The target was an archaeal cell division control protein 48, a member of the AAA family; the sequence used may cover just one domain.

Target sequence: GPMANSSVELRVSEAYPRDVGRKIVRIDRQTAARLGVEVGDFVKVSKGDRSVVAVVWPLRPDDEGRGIIRMDGYLRAALGVTVGDTVTVEKAE

Starting nanobody (VHH): QLQLVESGGGLVQAGGSMRLSCAASRNISGDIMGWHRQAPGKQRELVAKIYDDGTVYADSVKGRFTISRDNTKNTVYLQMNSLKVEDTAVYYCAAIDLNTVQKYWGQGTQVTVSS

A model of the two together, with the target as the first chain:
């Protein structure tokens, strides 16, 4: 795939219920391609001076193309964000 | 701590089949599990991975290799069919712990495909 050293801005949405308590974030296929990541890769999610590292998981087909990132309340609290806020996402080592 | 131990490697003729196993030291339900390989002089590359919602395969092995797991045995498998000489490599089991966001590796098992 293409070399991706970019970041993307995504709108925070609630995690699917079964994801709660796992340090995963769900992004769509287009976003994963832009970031150069696949399922199981790590991403850094940032808001202001706060950031977390999470494992990439795929969004369900119904969520493709919506520009969202799904994360649970623990990750949202760590970032100081609420549903609807925008975060920056980039590939992590 | 998560320990991964591969087994099942060895010598096989081209066109043959082989099944690798990876025993994990704890429950791996919910984790991402995978197989990678490293041929002499090459970088380690993904072969296959398995997670709750599906599987991912490298293009070079699609249709020939199948990853599966048995969560009751904490074991991940790689069934390799129609083996080619270019499949010769050390095969490594990998796990991603979703609580700690850490990747764990086994020590590897050698697969040698002879013509």
């Amino acid at each position: 795939g293409p070399m991706a050293n970019s970041s993307v801005e995504l709108r925070v949405s609630e995690a699917y219920p079964r994801d709660v308590g796992r340090k995963i974030v769900r992004i769509d296929r287009q976003t994963a391609a832009r970031l150069g990541v696949e399922v199981g890769d790590f991403v850094k999610v940032s808001k202001g001076d706060r950031s977390v590292v999470a494992v990439v998981w795929p969004l369900r087909p119904d969520d493709e193309g919506r520009g969202i990132i799904r994360m649970d309340g623990y990750l949202r609290a760590a970032l100081g964000v609420t549903v609807g806020d925008t975060v920056t996402v980039e590939k992590a080592e | 701590q998560l320990q991964l131990v591969e087994s099942g490697g060895g010598l096989v003729q081209a066109g043959g089949s082989m099944r690798l196993s990876c025993a994990a030291s704890r429950n791996i339900s919910g984790d991402i599990m995978g197989w990678h390989r490293q041929a002499p002089g090459k970088q380690r590359e993904l072969v296959a991975k398995i997670y709750d919602d599906g599987t991912v395969y490298a293009d070079s092995v699609k249709g020939r290799f199948t990853i599966s797991r048995d969560n009751t045995k904490n074991t991940v498998y790689l069934q390799m069919n129609s083996l080619k000489v270019e499949d010769t490599a050390v095969y490594y089991c990998a796990a991603i712990d979703l609580n700690t966001v850490q990747k764990y590796w086994g020590q590897g098992t050698q697969v040698t495909v002879s013509s």

The site on the target combined a largely hydrophobic surface (I24, V39, G40, F42, V53, A54, V55, W57 and P58) with basic R18, R22, K23 and R26 and acidic E38 and D41. Numbering runs sequentially along each chain and follows no antibody scheme. All structures and binding effects here were computed, and experiments would be needed to confirm them.

In the starting nanobody, I32 of CDR1 and Y51 of CDR2 lay against target V39 and W57. K49, D52 and D53 of CDR2 formed salt bridges, while I96, L98 and V101 of CDR3 gathered around target V55. Each trial was made on, and compared with, the best design so far, called the template.

Trial 1, Q102K in CDR3, left predicted binding essentially unchanged. Glutamine and lysine both only grazed target F42, and the loss of a hydrogen bond between binder D53 and target W57 carried no evident cost.

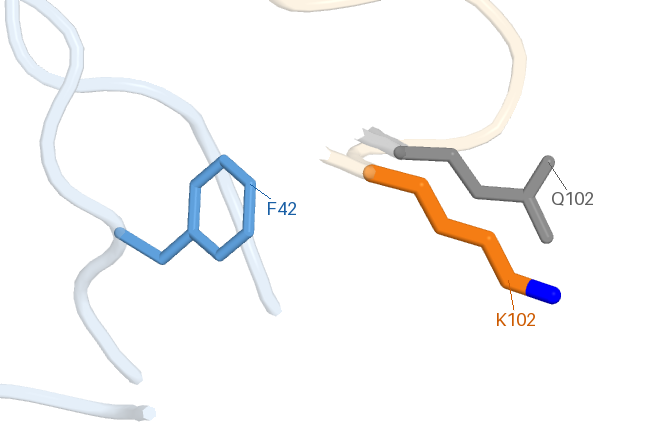
Q102K beside target F42, with the old side chain in gray, the new one in orange and the target in blue. Here and below, any dashes link polar atoms that lie close in one sampled model; some don't hold up in repeat predictions, and the text doesn't count them.

In trial 2, I96T in CDR3 was predicted to diminish binding. Threonine kept the isoleucine's contacts with target F42 and V55 but not G40, and binder L98 lost its backbone hydrogen bond to target K23. A hydroxyl group probably suited this nonpolar patch poorly.

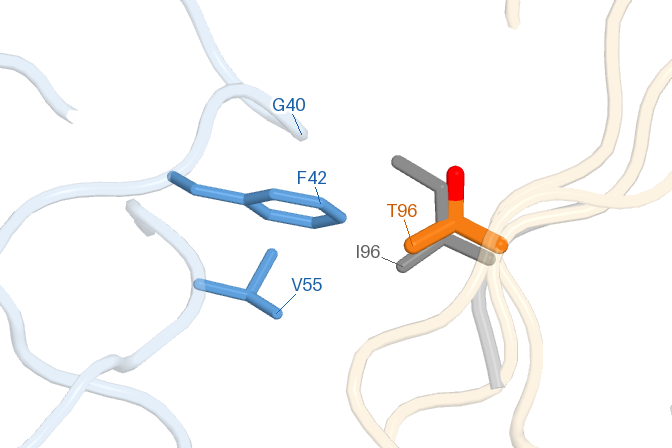
I96T with target G40, F42 and V55.

Trial 3 introduced D53E in CDR2, and predicted binding was greatly improved. Glutamate kept the salt bridges to target R18 and R26 but gave up the hydrogen bond to target W57, which binder D52 now both bonded and packed against. The extra methylene may have let the acid reach the arginines more comfortably. The gain came even though binder I96 lost contact with target G40 and binder L98 lost its backbone bond to target K23. This design became the template.

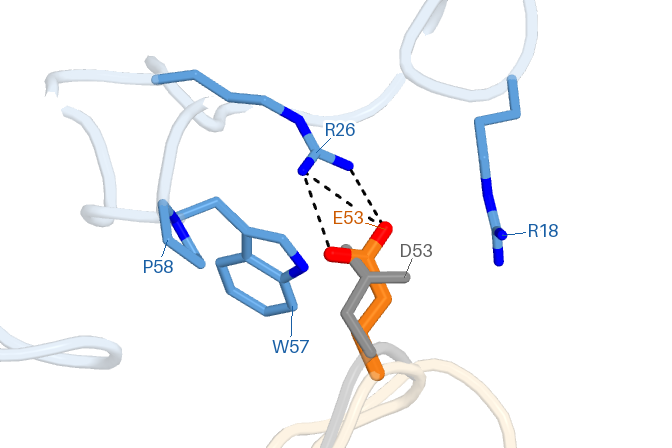
D53E with target R18, R26, W57 and P58.

V56I in CDR2, trial 4, made little difference in silico. Valine had only skimmed target E38 and V39, whereas isoleucine rested against V39. Binder K49 lost its own packing there, so one contact may simply have replaced another.

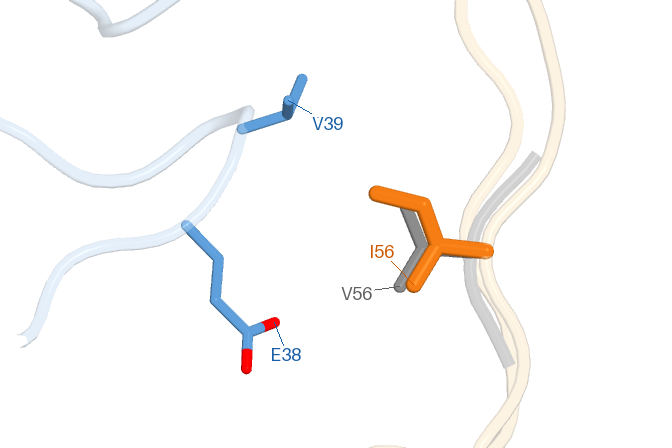
V56I beside target E38 and V39.

With K49Y in trial 5, predicted binding was reduced. The lysine had formed a salt bridge with target E38, hydrogen-bonded to the backbone of target V39 and packed against that residue. Tyrosine offered only packing, on target V39 and P58. The nanobody also sat differently, making a single cause hard to assign.

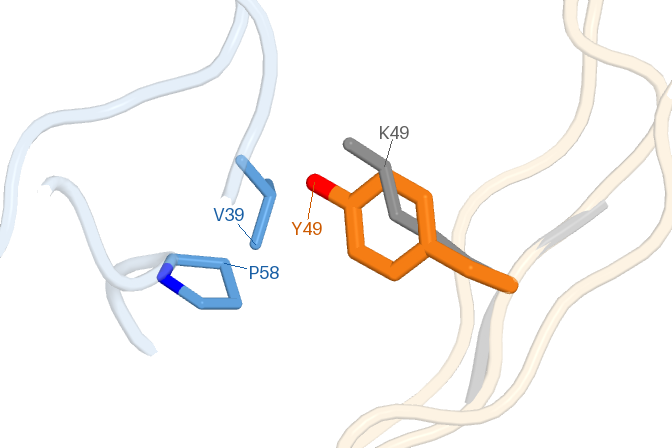
K49Y with target V39 and P58, the old binder overlaid on the new pose.

Trial 6, G30L in CDR1, was predicted to be neutral. Like the glycine, leucine hardly reached target R22, so the added side chain found nothing substantial to cover.

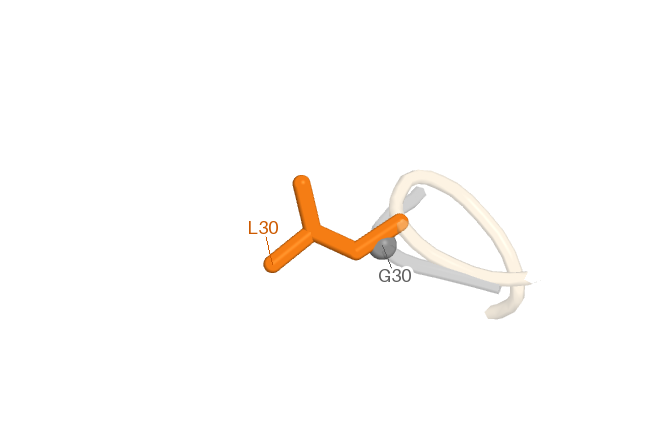
G30L, with no target residue near enough to draw.

In trial 7, I32E underperformed badly in silico. Isoleucine had covered target V39, G40 and W57; glutamate instead hydrogen-bonded to W57 and the G40 backbone. Binder K49 lost its salt bridge to target E38, and binder D52 its bond to target W57. New contacts, including a salt bridge from binder E53 to target R60, did not compensate. Taking a charge out of water onto a hydrophobic surface probably cost more than the new bonds returned.

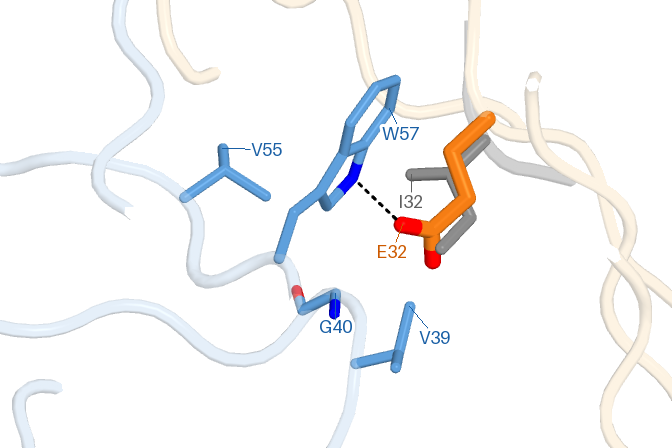
I32E with target V39, G40, V55 and W57.

E53Y, trial 8, was expected to hurt binding severely. It removed the carboxylate that had paired with target R18 and R26, suggesting that the charge mattered. The complex could not be modelled reliably, so the tyrosine's contacts were unknown.

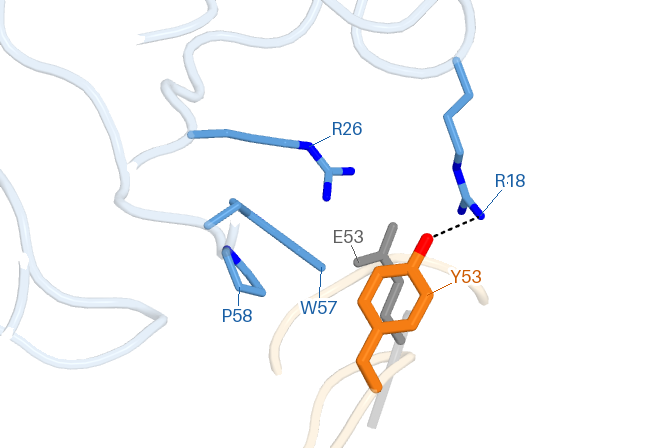
E53Y with target R18, R26, W57 and P58.

Trial 9 combined K49D and Y51W, and predicted binding was sharply reduced. In the template, the lysine had paired with target E38 and the tyrosine had lain across target V39, W57 and P58. No dependable placement emerged for the mutant. Aspartate might have repelled E38, but this trial could not separate the two mutations.

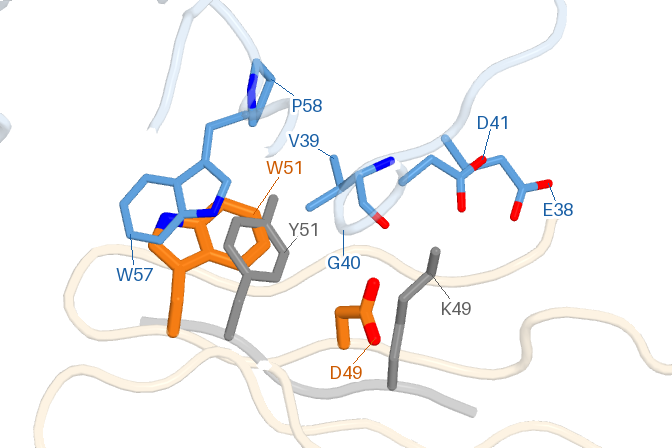
K49D and Y51W with target E38, V39, G40, D41, W57 and P58.

Trial 10 tested Y51W alone, which greatly underperformed the template in silico. Tryptophan kept the contacts with target V39 and W57 but lost P58, and binder D52 lost its hydrogen bond to W57, although CDR3 gained contacts with target K23 and V55. The larger ring apparently fitted poorly, enough to produce a large predicted loss without K49D.

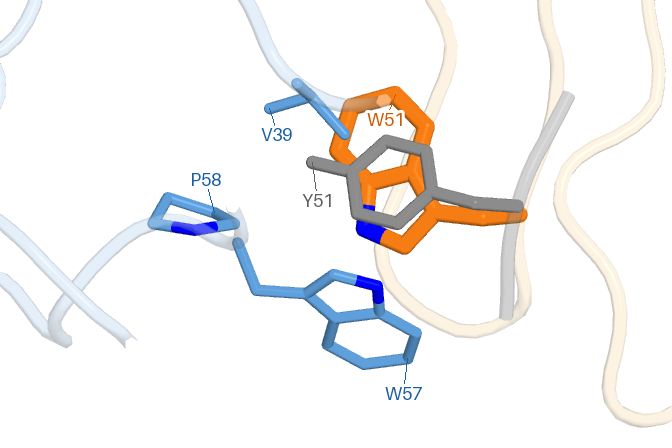
Y51W with target V39, W57 and P58.

After K49I in trial 11, predicted binding was about the same. Isoleucine gave up the lysine's salt bridge and hydrogen bond and packed against target V39 and W57. Meanwhile, binder Y51 left target V39 and P58 for hydrogen bonds to target D19 and R22. These new contacts may have offset the losses, so the bridge to target E38 was not indispensable.

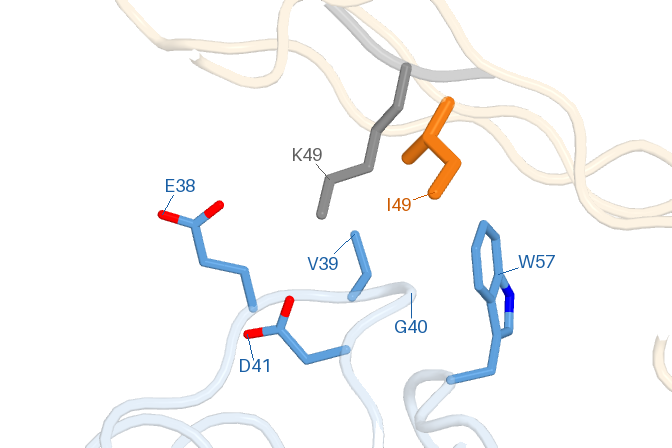
K49I with target E38, V39, G40, D41 and W57.

Trial 12, I32L, was predicted to boost binding. Leucine stayed on target V39 and W57, while contact with target G40 passed to binder I96. Binder L98 gained packing on target R22 and recovered its backbone bond to target K23. Moving the side chain's branch point while keeping it hydrophobic may have let CDR3 settle better. I32L joined D53E in the template.

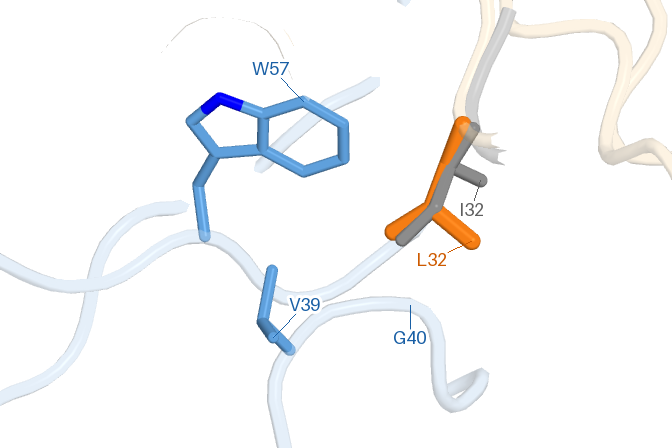
I32L with target V39, G40 and W57.

In trial 13, Q102R was expected neither to help nor to hurt. Arginine, like glutamine and lysine before it, merely brushed target F42, consistent with a position on the rim of the interface.

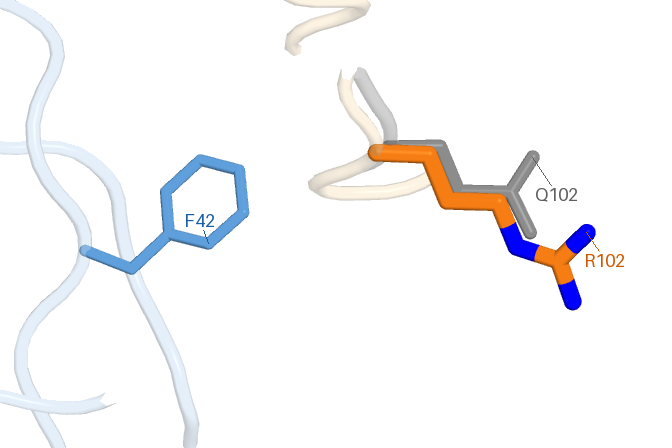
Q102R beside target F42.

Trial 14 paired I96V with L98P and outperformed the template in silico. Valine held on to target F42 and V55 but not G40. Proline kept the leucine's packing on target R22 and W57 and its backbone bond to K23, while losing I24 and V55. Packing thinned elsewhere too, so the contacts did not explain the gain. Proline may have stiffened CDR3 in a useful shape, but neither mutation was tested alone. Both were carried forward.

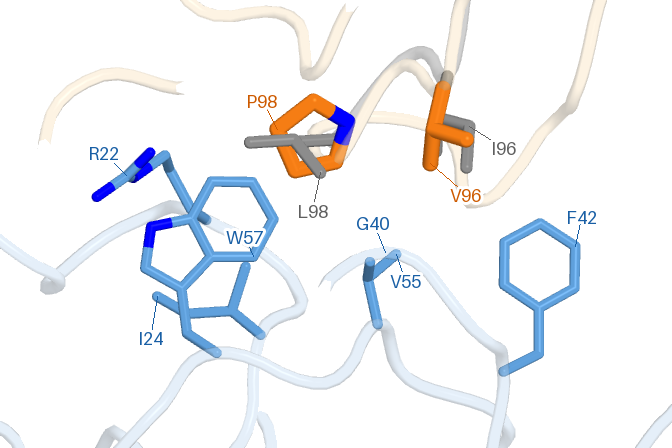
I96V and L98P with target R22, I24, G40, F42, V55 and W57.

V101L in trial 15 reduced predicted binding. Leucine touched the same target residues as valine (K23, F42, V53, A54 and V55), but binder V96 lost contact with target V55. The longer side chain may have crowded an already filled spot.

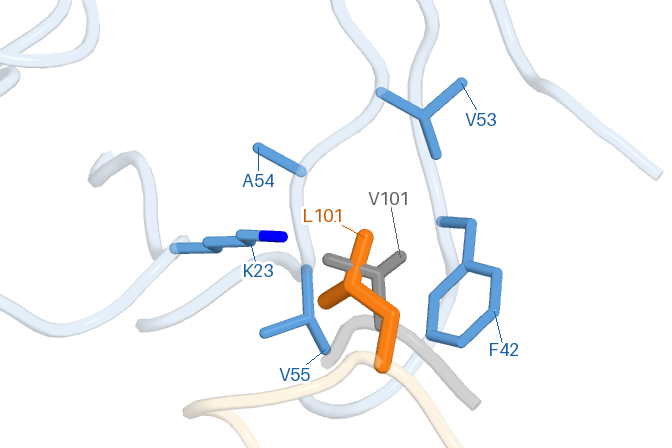
V101L with target K23, F42, V53, A54 and V55.

Trial 16, K49M, was expected to hurt. Methionine lay against target V39 but could not reproduce the lysine's bonds to target E38 and the V39 backbone. Binder Y51 and V96 lost packing on target V39 and F42, respectively, although binder E53 gained contacts with target R18 and R60. Unlike isoleucine, methionine apparently brought too little in exchange for the polar contacts.

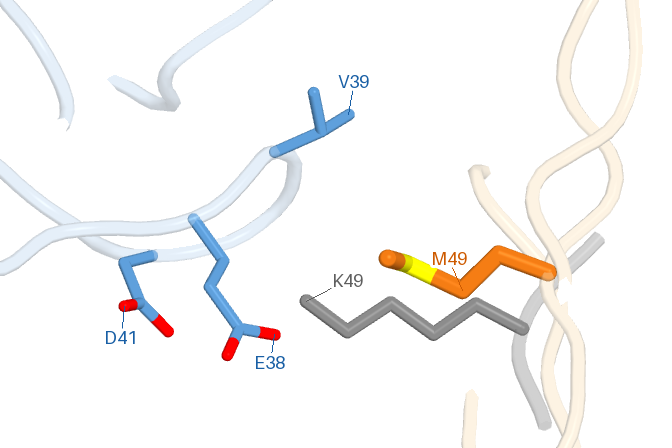
K49M with target E38, V39 and D41.

In trial 17, V96F was predicted to diminish binding greatly. Phenylalanine added target G40 to the valine's contacts with F42 and V55, but binder L32 lost G40. Target K23 also lost its backbone bond to binder P98 and its packing with binder V101. The ring probably displaced its neighbours in a space suited to a smaller residue.

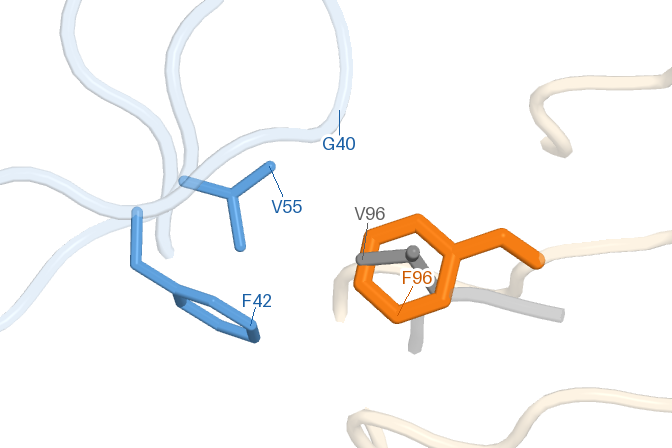
V96F with target G40, F42 and V55.

G30Y in trial 18 left predicted binding roughly unchanged. Where glycine had scarcely met target R22, tyrosine formed a backbone hydrogen bond with it, but the ring found no surface to rest on.

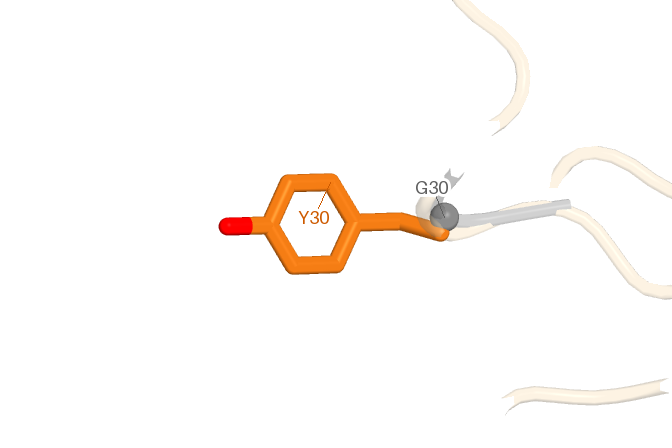
G30Y, with no target residue close enough to show.

Trial 19 combined G30W and P98F, and the pair underperformed in silico. Tryptophan added packing on target R18 and R22 and a backbone hydrogen bond to R22. Phenylalanine kept the proline's contacts with target R22 and K23 but lost W57. Losing that contact or the proline's rigidity may have mattered, though neither mutation was isolated.

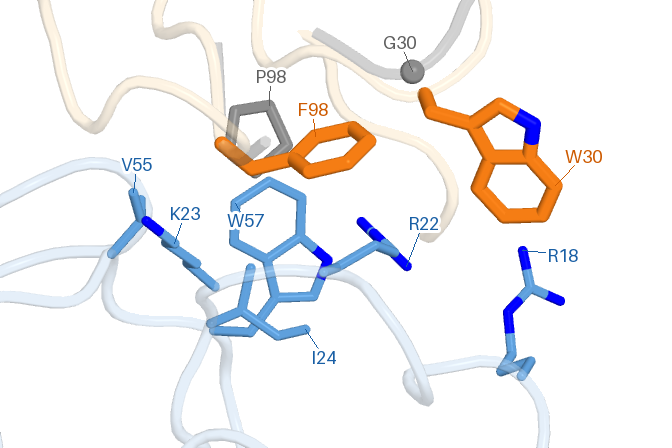
G30W and P98F with target R18, R22, K23, I24, V55 and W57.

The best design overall came from trial 14. It carried I32L, D53E, I96V and L98P, had a confidently modelled interface and far outperformed the starting nanobody in silico.

Final sequence: QLQLVESGGGLVQAGGSMRLSCAASRNISGDLMGWHRQAPGKQRELVAKIYDEGTVYADSVKGRFTISRDNTKNTVYLQMNSLKVEDTAVYYCAAVDPNTVQKYWGQGTQVTVSS

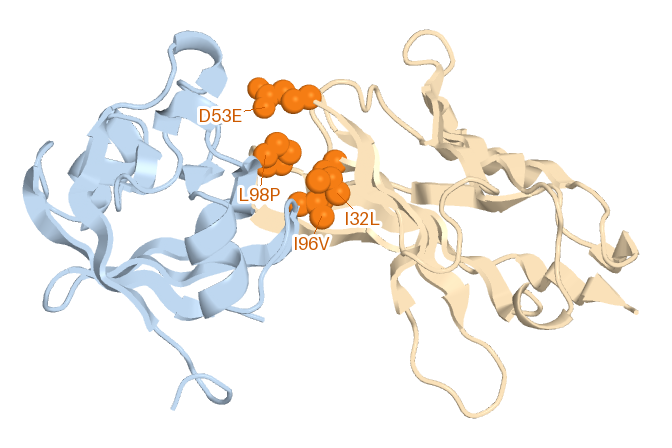
The final complex, with the target in pale blue, the binder in pale orange and the side chains that differ from the start as orange spheres.

For this target, the predictions favored closely fitted hydrophobic residues flanked by complementary charges. The clearest gain came from glutamate at binder position 53, which paired with target R26 in the final model, while binder D52 engaged target R22 and W57. The preferred packing came from leucine at 32 on target V39 and G40, tyrosine at 51 on target V39, W57 and P58, and valine at 101 on target F42, V55 and their neighbours. Valine at 96 and proline at 98 were favored as a pair. Lysine at 49 suited target E38, with isoleucine the only replacement tried that matched it, and single mutations at binder positions 30, 56 and 102 offered little. The predictions argued against glutamate at 32, threonine at 96, tyrosine or methionine at 49, tyrosine in place of the acid at 53, and extra bulk at 51, 96 or 101.